# Shaping a nanobody against an ice-binding protein

A methionine in a surface loop marks this site on the ice-binding protein of *Flavobacterium frigoris*, offering a flexible, nonpolar side chain to a nanobody (VHH). Every structure and outcome here is a prediction, with no measured affinity behind it.

Target sequence: SDSSSLSVANSTYETTALNSQKSSTDQPNSGSKSGQTLDLVNLGVAANFAILSKTGITDVYKSAITGDVGASPITGAAILLKCDEVTGTIFSVDAAGPACKITDASRLTTAVGDMQIAYDNAAGRLNPDFLNLGAGTIGGKTLTPGLYKWTSTLNIPTDITISGSSTDVWIFQVAGNLNMSSAVRITLAGGAQAKNIFWQTAGAVTLGSTSHFEGNILSQTGINMKTAASINGRMMAQTAVTLQMNTVTIPQ

Starting nanobody: EVQLLESGGGLVQPGGSLRLSCAASGFTFEYALMSWVRQAPGKGPEWVSGIVWGNGFTDYARSVEGRFTISRDNSKNTLYLQMNSLRAEDTAVYYCAKDNDKGGDPFDLSNYHRGQGTLVTVSS

A model of the two together, with the target as the first chain:
Amino acid sequence: SDSSSLSVANSTYETTALNSQKSSTDQPNSGSKSGQTLDLVNLGVAANFAILSKTGITDVYKSAITGDVGASPITGAAILLKCDEVTGTIFSVDAAGPACKITDASRLTTAVGDMQIAYDNAAGRLNPDFLNLGAGTIGGKTLTPGLYKWTSTLNIPTDITISGSSTDVWIFQVAGNLNMSSAVRITLAGGAQAKNIFWQTAGAVTLGSTSHFEGNILSQTGINMKTAASINGRMMAQTAVTLQMNTVTIPQ
Amino acid sequence: EVQLLESGGGLVQPGGSLRLSCAASGFTFEYALMSWVRQAPGKGPEWVSGIVWGNGFTDYARSVEGRFTISRDNSKNTLYLQMNSLRAEDTAVYYCAKDNDKGGDPFDLSNYHRGQGTLVTVSS
Repeated sequence: SDSSSLSVANSTYETTALNSQKSSTDQPNSGSKSGQTLDLVNLGVAANFAILSKTGITDVYKSAITGDVGASPITGAAILLKCDEVTGTIFSVDAAGPACKITDASRLTTAVGDMQIAYDNAAGRLNPDFLNLGAGTIGGKTLTPGLYKWTSTLNIPTDITISGSSTDVWIFQVAGNLNMSSAVRITLAGGAQAKNIFWQTAGAVTLGSTSHFEGNILSQTGINMKTAASINGRMMAQTAVTLQMNTVTIPQ
Repeated sequence: EVQLLESGGGLVQPGGSLRLSCAASGFTFEYALMSWVRQAPGKGPEWVSGIVWGNGFTDYARSVEGRFTISRDNSKNTLYLQMNSLRAEDTAVYYCAKDNDKGGDPFDLSNYHRGQGTLVTVSS
């Protein structure tokens, strides 16, 4: 068991395991290093929407939305927001839906297409600065600008801070669900701006009761906001968005 | 621990106005779902109005909509209820209430911590 035997095993394991460790281990890329400079995720026409979904928007209790709202290809009847809940325009694909809706199937087709392009762009960014930070559980952390990747579900059980300048970009790639616990808050520090924060999730997003979220959500499935949760950002879902007495504000 | 102290109640004639205040402590006020609840003599408690984080959303019971306005001042940790066009039916003890953050129905009053209340009497 001398060092030469260990050296050979480490050499072989490290060559094969480098791909494994780079892709799946909780080996930190230092959070104190400046990450790569990231280009924004281009949201195209979807950028005008506070809420954009493909299979509907449900609303159990009265909510307050600032920004445009739309759903496509689902019928406008699946947009269960009332007109007095939205400061902005509700777009539908057909004549059904809220009395205040504007029927504009062409705009919605473009917006949903741009949503898919944005999702693919965010998901396709390579060479993450941080891989599997916190082994899929982050709380109490201050997140500096850069590209973050989790290869499974991400849980946010306690407050986090996103800190940087007004031009810094964060892209968070989540291969599973994103779960934010009740009463947990994301705080922006320095000059960080929600419009420059992108959360790409392959699974569903759940924002717990009275929680506060920051940034643009691009979900391959759905986004579920629990009672009285709030978001400064956009909710773009390839399935449904569910609301329960929520405050949704498109980022400035 | 959650502490809520209501004030501003009193006797007022029909058509009059009152402003209730609630001084809050023991929690992060800015982030809380806050409500006003009232209980008339011999009746069960009734949800009156609620306000969520950041003043982005307010809601009212149908019986008070258009007459009552809920607001909050996060710098003073104070919740307000402006009550206009008061009627005899508004006579009640008014309670400031903080949601327990455990989710569930925001109109289920068992999900709130309540203060001691302030009496509003509307009588000619």

Numbering runs sequentially along each chain, rather than by an antibody scheme. The methionine is target M245, and in the starting model binder L33, V52, F57 and P106 gather around it. All three binding loops, CDR1 to CDR3, reach the target.

## Trial 1: G to Y at position 104

Binder G104, in CDR3, only grazes target T227. With tyrosine here, the nanobody is a far poorer predicted binder than the start, so glycine stays.

The variant has no reliable pose from which to read contacts. Glycine takes little room and permits unusual backbone angles, and the loop may need either property.

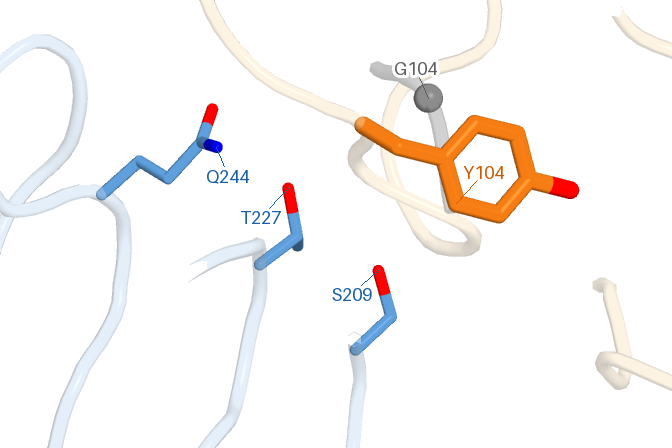
G to Y at position 104, with the old residue gray, the new one orange, and target S209, T227 and Q244 blue. Throughout, dashed lines are the polar contacts of just the one model drawn; the text goes by what most predictions agree on, which may be fewer bonds.

## Trial 2: P to L at position 106

In CDR3, binder P106 nestles against target Y61, T227 and M245. Leucine is strongly disfavored by the calculation, leaving the start as the best design so far.

No dependable binding geometry emerges. Since leucine is also nonpolar, the position probably relies on proline's compact ring or its restraint of the backbone.

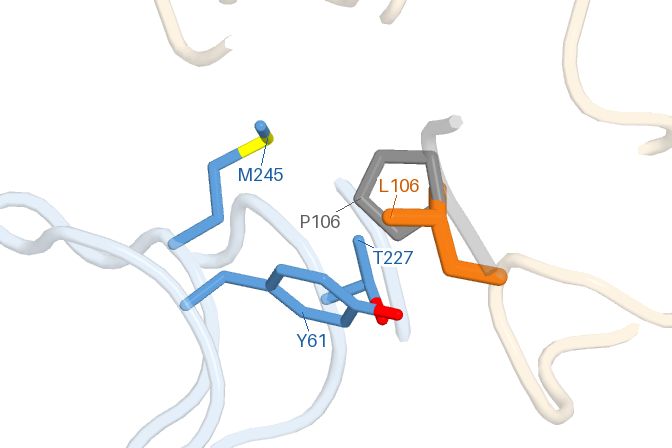
P to L at position 106, beside target Y61, T227 and M245.

## Trial 3: V to L at position 52

Binder V52, in CDR2, rests on target A228 and M245. The leucine variant underperforms badly in silico and is set aside.

Its placement on the target is uncertain. Leucine adds just one carbon but branches farther from the backbone, which suggests that this spot has little room for extra reach.

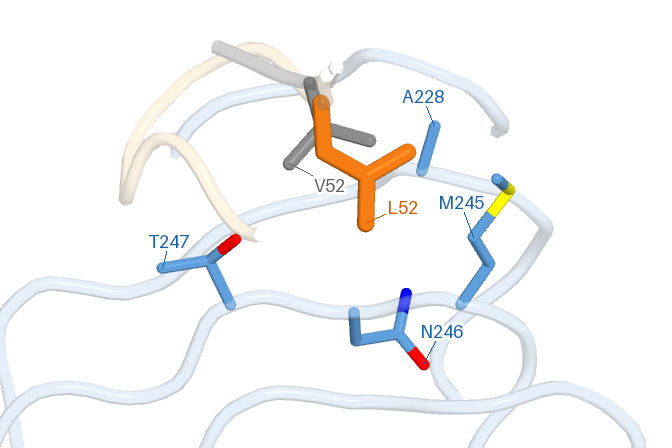
V to L at position 52, laid onto the earlier design's pose near target A228, M245, N246 and T247.

## Trial 4: F to Y at position 107

Binder F107, in CDR3, lies against target Y61. Adding a hydroxyl to its ring gives a better predicted binder, which becomes the best design so far.

Y107 keeps the Y61 contact and also reaches target M245, while binder D105 loses its hydrogen bond to Y61. Spanning two target loops plausibly outweighs that loss.

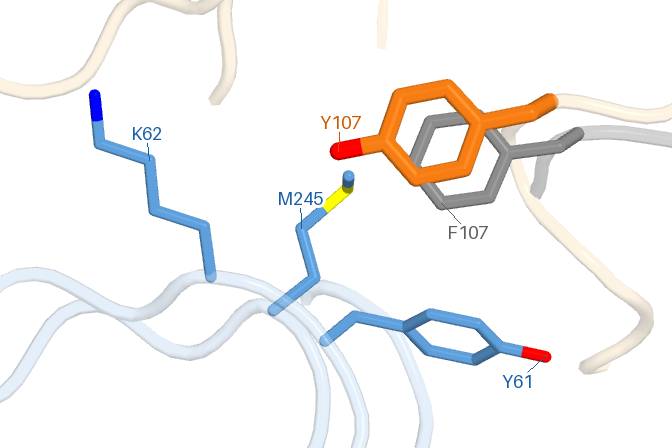
F to Y at position 107, with target Y61, K62 and M245.

## Trial 5: W to P at position 53

The large ring system of binder W53, in CDR2, touches target H212 and S230. With proline the modelled interface improves, and P53 is carried forward alongside Y107.

P53 meets target T210 instead, and binder D101 gains a backbone hydrogen bond to target S182. A smaller, stiffer residue may let the nanobody settle more snugly against these target loops.

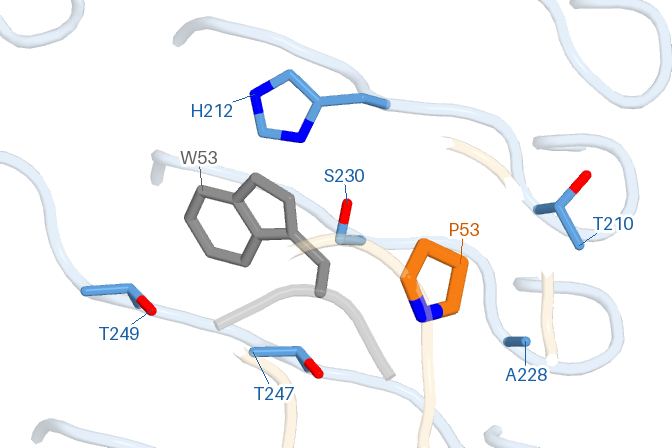
W to P at position 53, among target residues including T210, H212 and S230.

## Trial 6: D to S at position 105

Binder D105, in CDR3, now leans on target Y61. Serine is favored by the calculation and joins P53 and Y107 in the best design so far.

S105 touches the same tyrosine, so the contacts do not explain the gain. One possibility is that a small, neutral side chain costs less to shield from water than a charged one.

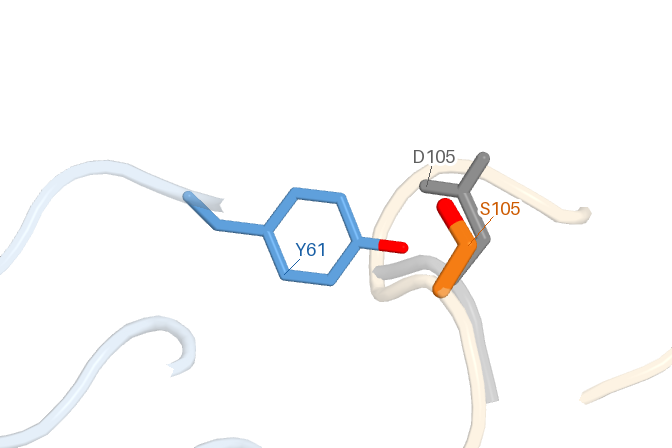
D to S at position 105, next to target Y61.

## Trial 7: P to W at position 106

Binder P106 still sits among target Y61, T227 and M245. When tryptophan replaces it, the modelled interface deteriorates sharply, and proline is retained.

The variant cannot be placed with confidence. Aliphatic and aromatic replacements fare alike, and both add bulk while freeing the backbone, so either effect could be responsible.

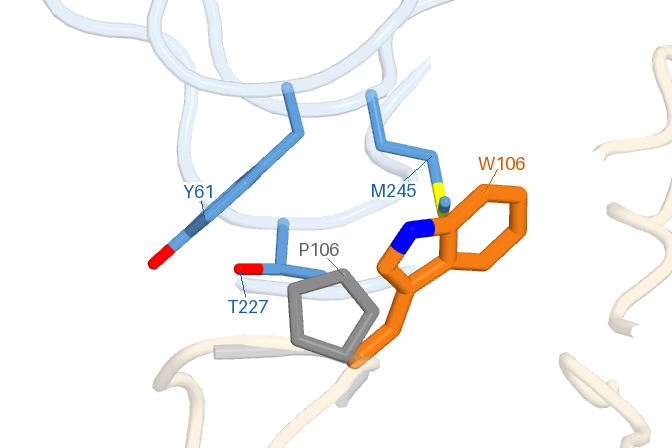
P to W at position 106, overlaid on the earlier design's pose with target Y61, T227 and M245.

## Trial 8: G to N at position 104

In the best design so far, binder G104 makes a backbone hydrogen bond to target T227. Asparagine underperforms in silico and is not kept.

N104 preserves that bond and adds a backbone hydrogen bond to target Q244, but binder S105 no longer rests on target Y61, and binder Y107 leaves target M245. As with tyrosine, a side chain here seems to disturb CDR3, although this smaller one does less harm.

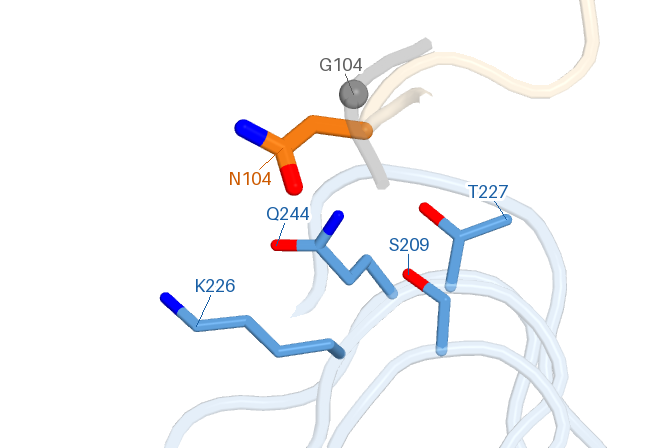
G to N at position 104, near target S209, K226, T227 and Q244.

## Trial 9: Y to F at position 107

Binder Y107 spans target Y61 and M245, and this substitution restores the starting phenylalanine. The result is a poorer predicted binder, so tyrosine remains.

F107 touches only Y61, and binder S105 trades its packing against that residue for a hydrogen bond. This mirrors trial 4, supporting the inference that reaching M245 is worth more than a hydrogen bond from position 105.

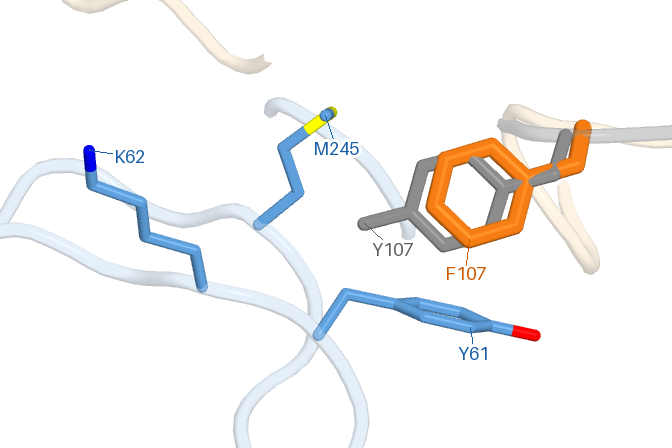
Y to F at position 107, with target Y61, K62 and M245.

## Trial 10: F to H at position 57

Binder F57, in CDR2, covers target K62, S63, A64, M245 and N246. The calculation disfavors histidine, and the best design so far is unchanged.

H57 still lies against S63, A64, M245 and N246, and forms hydrogen bonds to target T247 and the K62 backbone. Elsewhere, binder V52 picks up target A228 and binder D59 picks up M245, while binder Y107 loses M245. The new bonds may not repay the cost of burying a more polar ring in place of a well-fitting phenyl group.

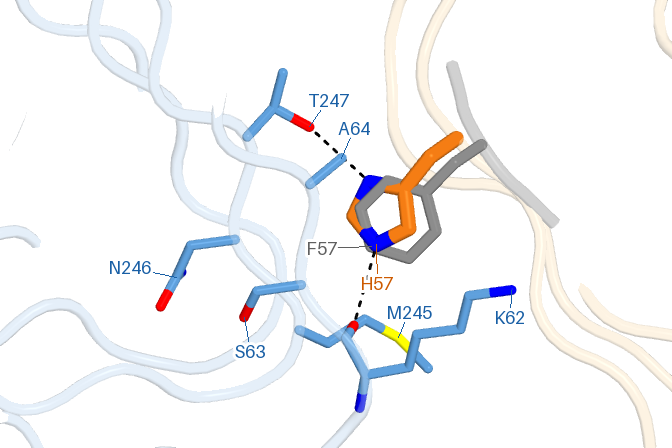
F to H at position 57, amid target K62, S63, A64, M245, N246 and T247.

## Trial 11: S to P at position 105

Binder S105 contacts target Y61, directly before the proline in CDR3. A second proline makes a much poorer predicted binder, so serine stays.

P105 still touches Y61, and binder G103 gains a backbone hydrogen bond to target T227. However, binder P106 comes away from T227 and binder Y107 from target M245. Consecutive prolines probably force a loop shape that misplaces these neighbors.

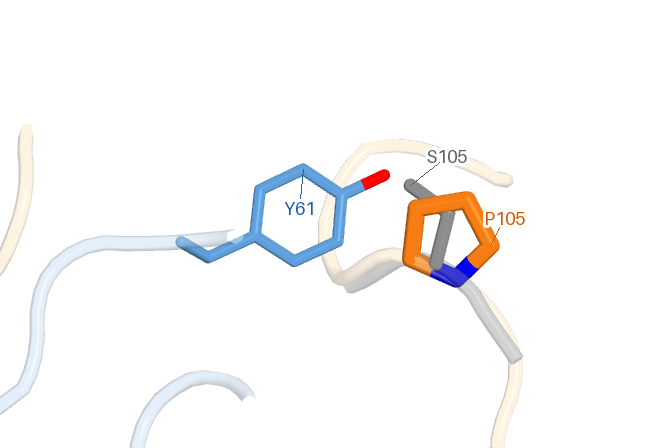
S to P at position 105, beside target Y61.

## Trial 12: Y to W at position 31

Binder Y31, in CDR1, lies against R185 on a target strand. Tryptophan performs about equally in silico, and the best design so far keeps tyrosine.

W31 meets the same arginine. Either aromatic ring can pair with a positively charged side chain, and the larger one apparently adds little.

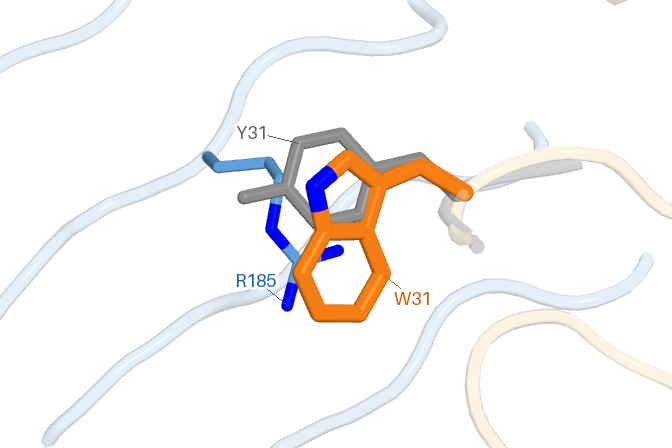
Y to W at position 31, alongside target R185.

## Trial 13: F to D at position 57

This substitution puts a short, charged side chain where binder F57 meets target K62, S63, A64, M245 and N246. Aspartate is heavily disfavored by the calculation and is dropped.

No trustworthy pose results. Although the nearby lysine offers an opposite charge, losing the ring and bringing a carboxylate toward alanine and methionine likely costs far more than any attraction returns.

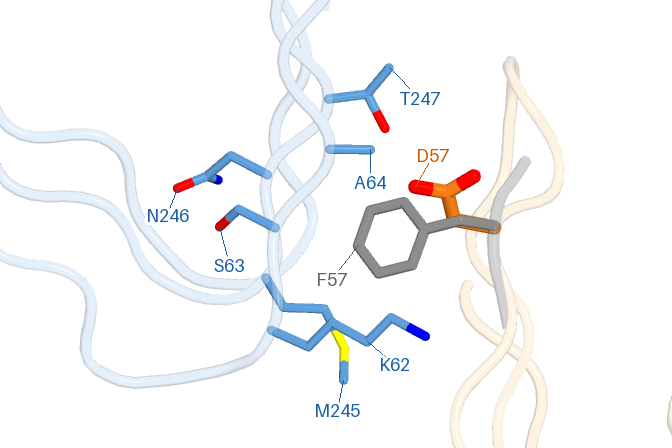
F to D at position 57, superimposed on the earlier design's pose near target K62, A64 and M245.

## Trial 14: F to W at position 57

Here a larger aromatic replaces binder F57 on the same patch, between target K62 and M245. The modelled interface deteriorates greatly, and phenylalanine is kept.

W57 touches target K62 and S63 and hydrogen-bonds to the K62 backbone, but gives up A64, M245 and N246. Binder Y107 also loses M245. New hydrogen bonds from binder Y31 to target D159 and from binder G103 to target T227 do not compensate, nor does binder V52 meeting target A228. Taken with histidine and aspartate, this suggests that the patch suits both the size and the nonpolar character of phenylalanine.

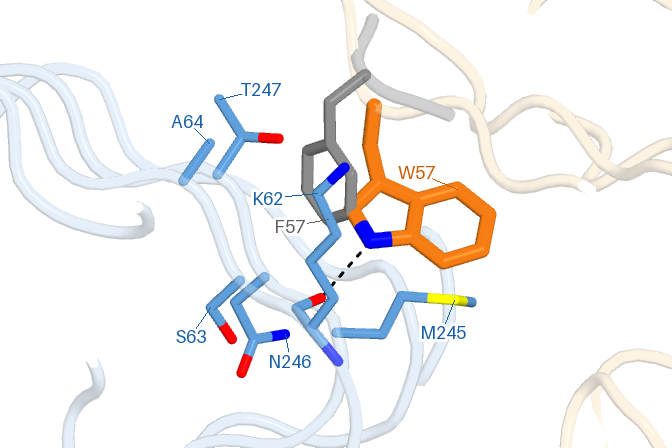
F to W at position 57, with target K62, S63, A64, M245, N246 and T247.

## Trial 15: D to N at position 101

Binder D101, in CDR3, sits against target A183 and T210, with a hydrogen bond to T210 and a backbone hydrogen bond to target S182. Its neutral counterpart, asparagine, underperforms in silico and is not adopted.

N101 retains the hydrogen bonds but loses the close packing with A183 and T210. The carboxylate may accept a stronger bond from the threonine, holding the side chain closer.

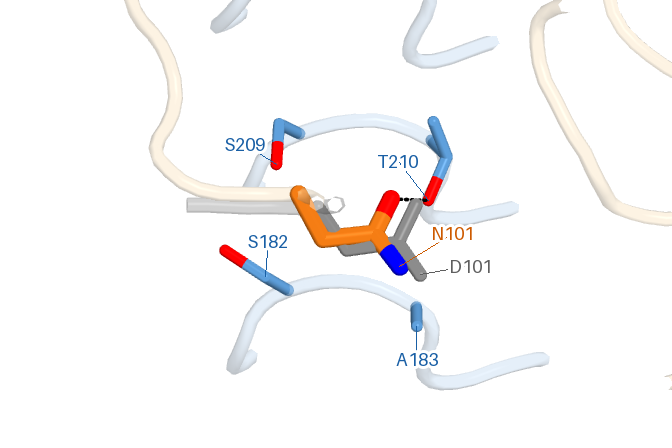
D to N at position 101, near target S182, A183, S209 and T210.

## The overall best design

The best design comes from trial 6 and is a far better predicted binder than the start, with a confidently modelled interface. It carries W to P at position 53, D to S at position 105 and F to Y at position 107.

Final nanobody: EVQLLESGGGLVQPGGSLRLSCAASGFTFEYALMSWVRQAPGKGPEWVSGIVPGNGFTDYARSVEGRFTISRDNSKNTLYLQMNSLRAEDTAVYYCAKDNDKGGSPYDLSNYHRGQGTLVTVSS

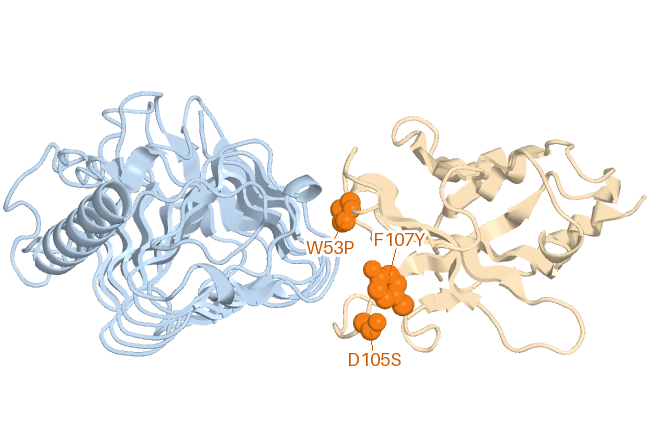
The whole final complex, with the target pale blue, the binder pale orange and the side chains that differ from the start as orange spheres.

## What this target wants from a binder

The predictions favor closely fitted, largely nonpolar packing around target M245 and Y61. On the binder, that means valine at 52, phenylalanine at 57, and proline at 106 with tyrosine at 107, the last two each bridging those target residues. Binder L33 also touches M245, though no trial varies it.

Around this core, the calculation prefers binder glycine at 104, small neutral serine at 105, and proline at 53 and aspartate at 101 against target T210. Either tyrosine or tryptophan serves at binder position 31, facing target R185.

The predictions argue against extra bulk at binder positions 52, 57, 104 and 106, polar or charged side chains at 57, and proline at 105. They also disfavor the variants that gain hydrogen bonds while pulling binder Y107 away from target M245.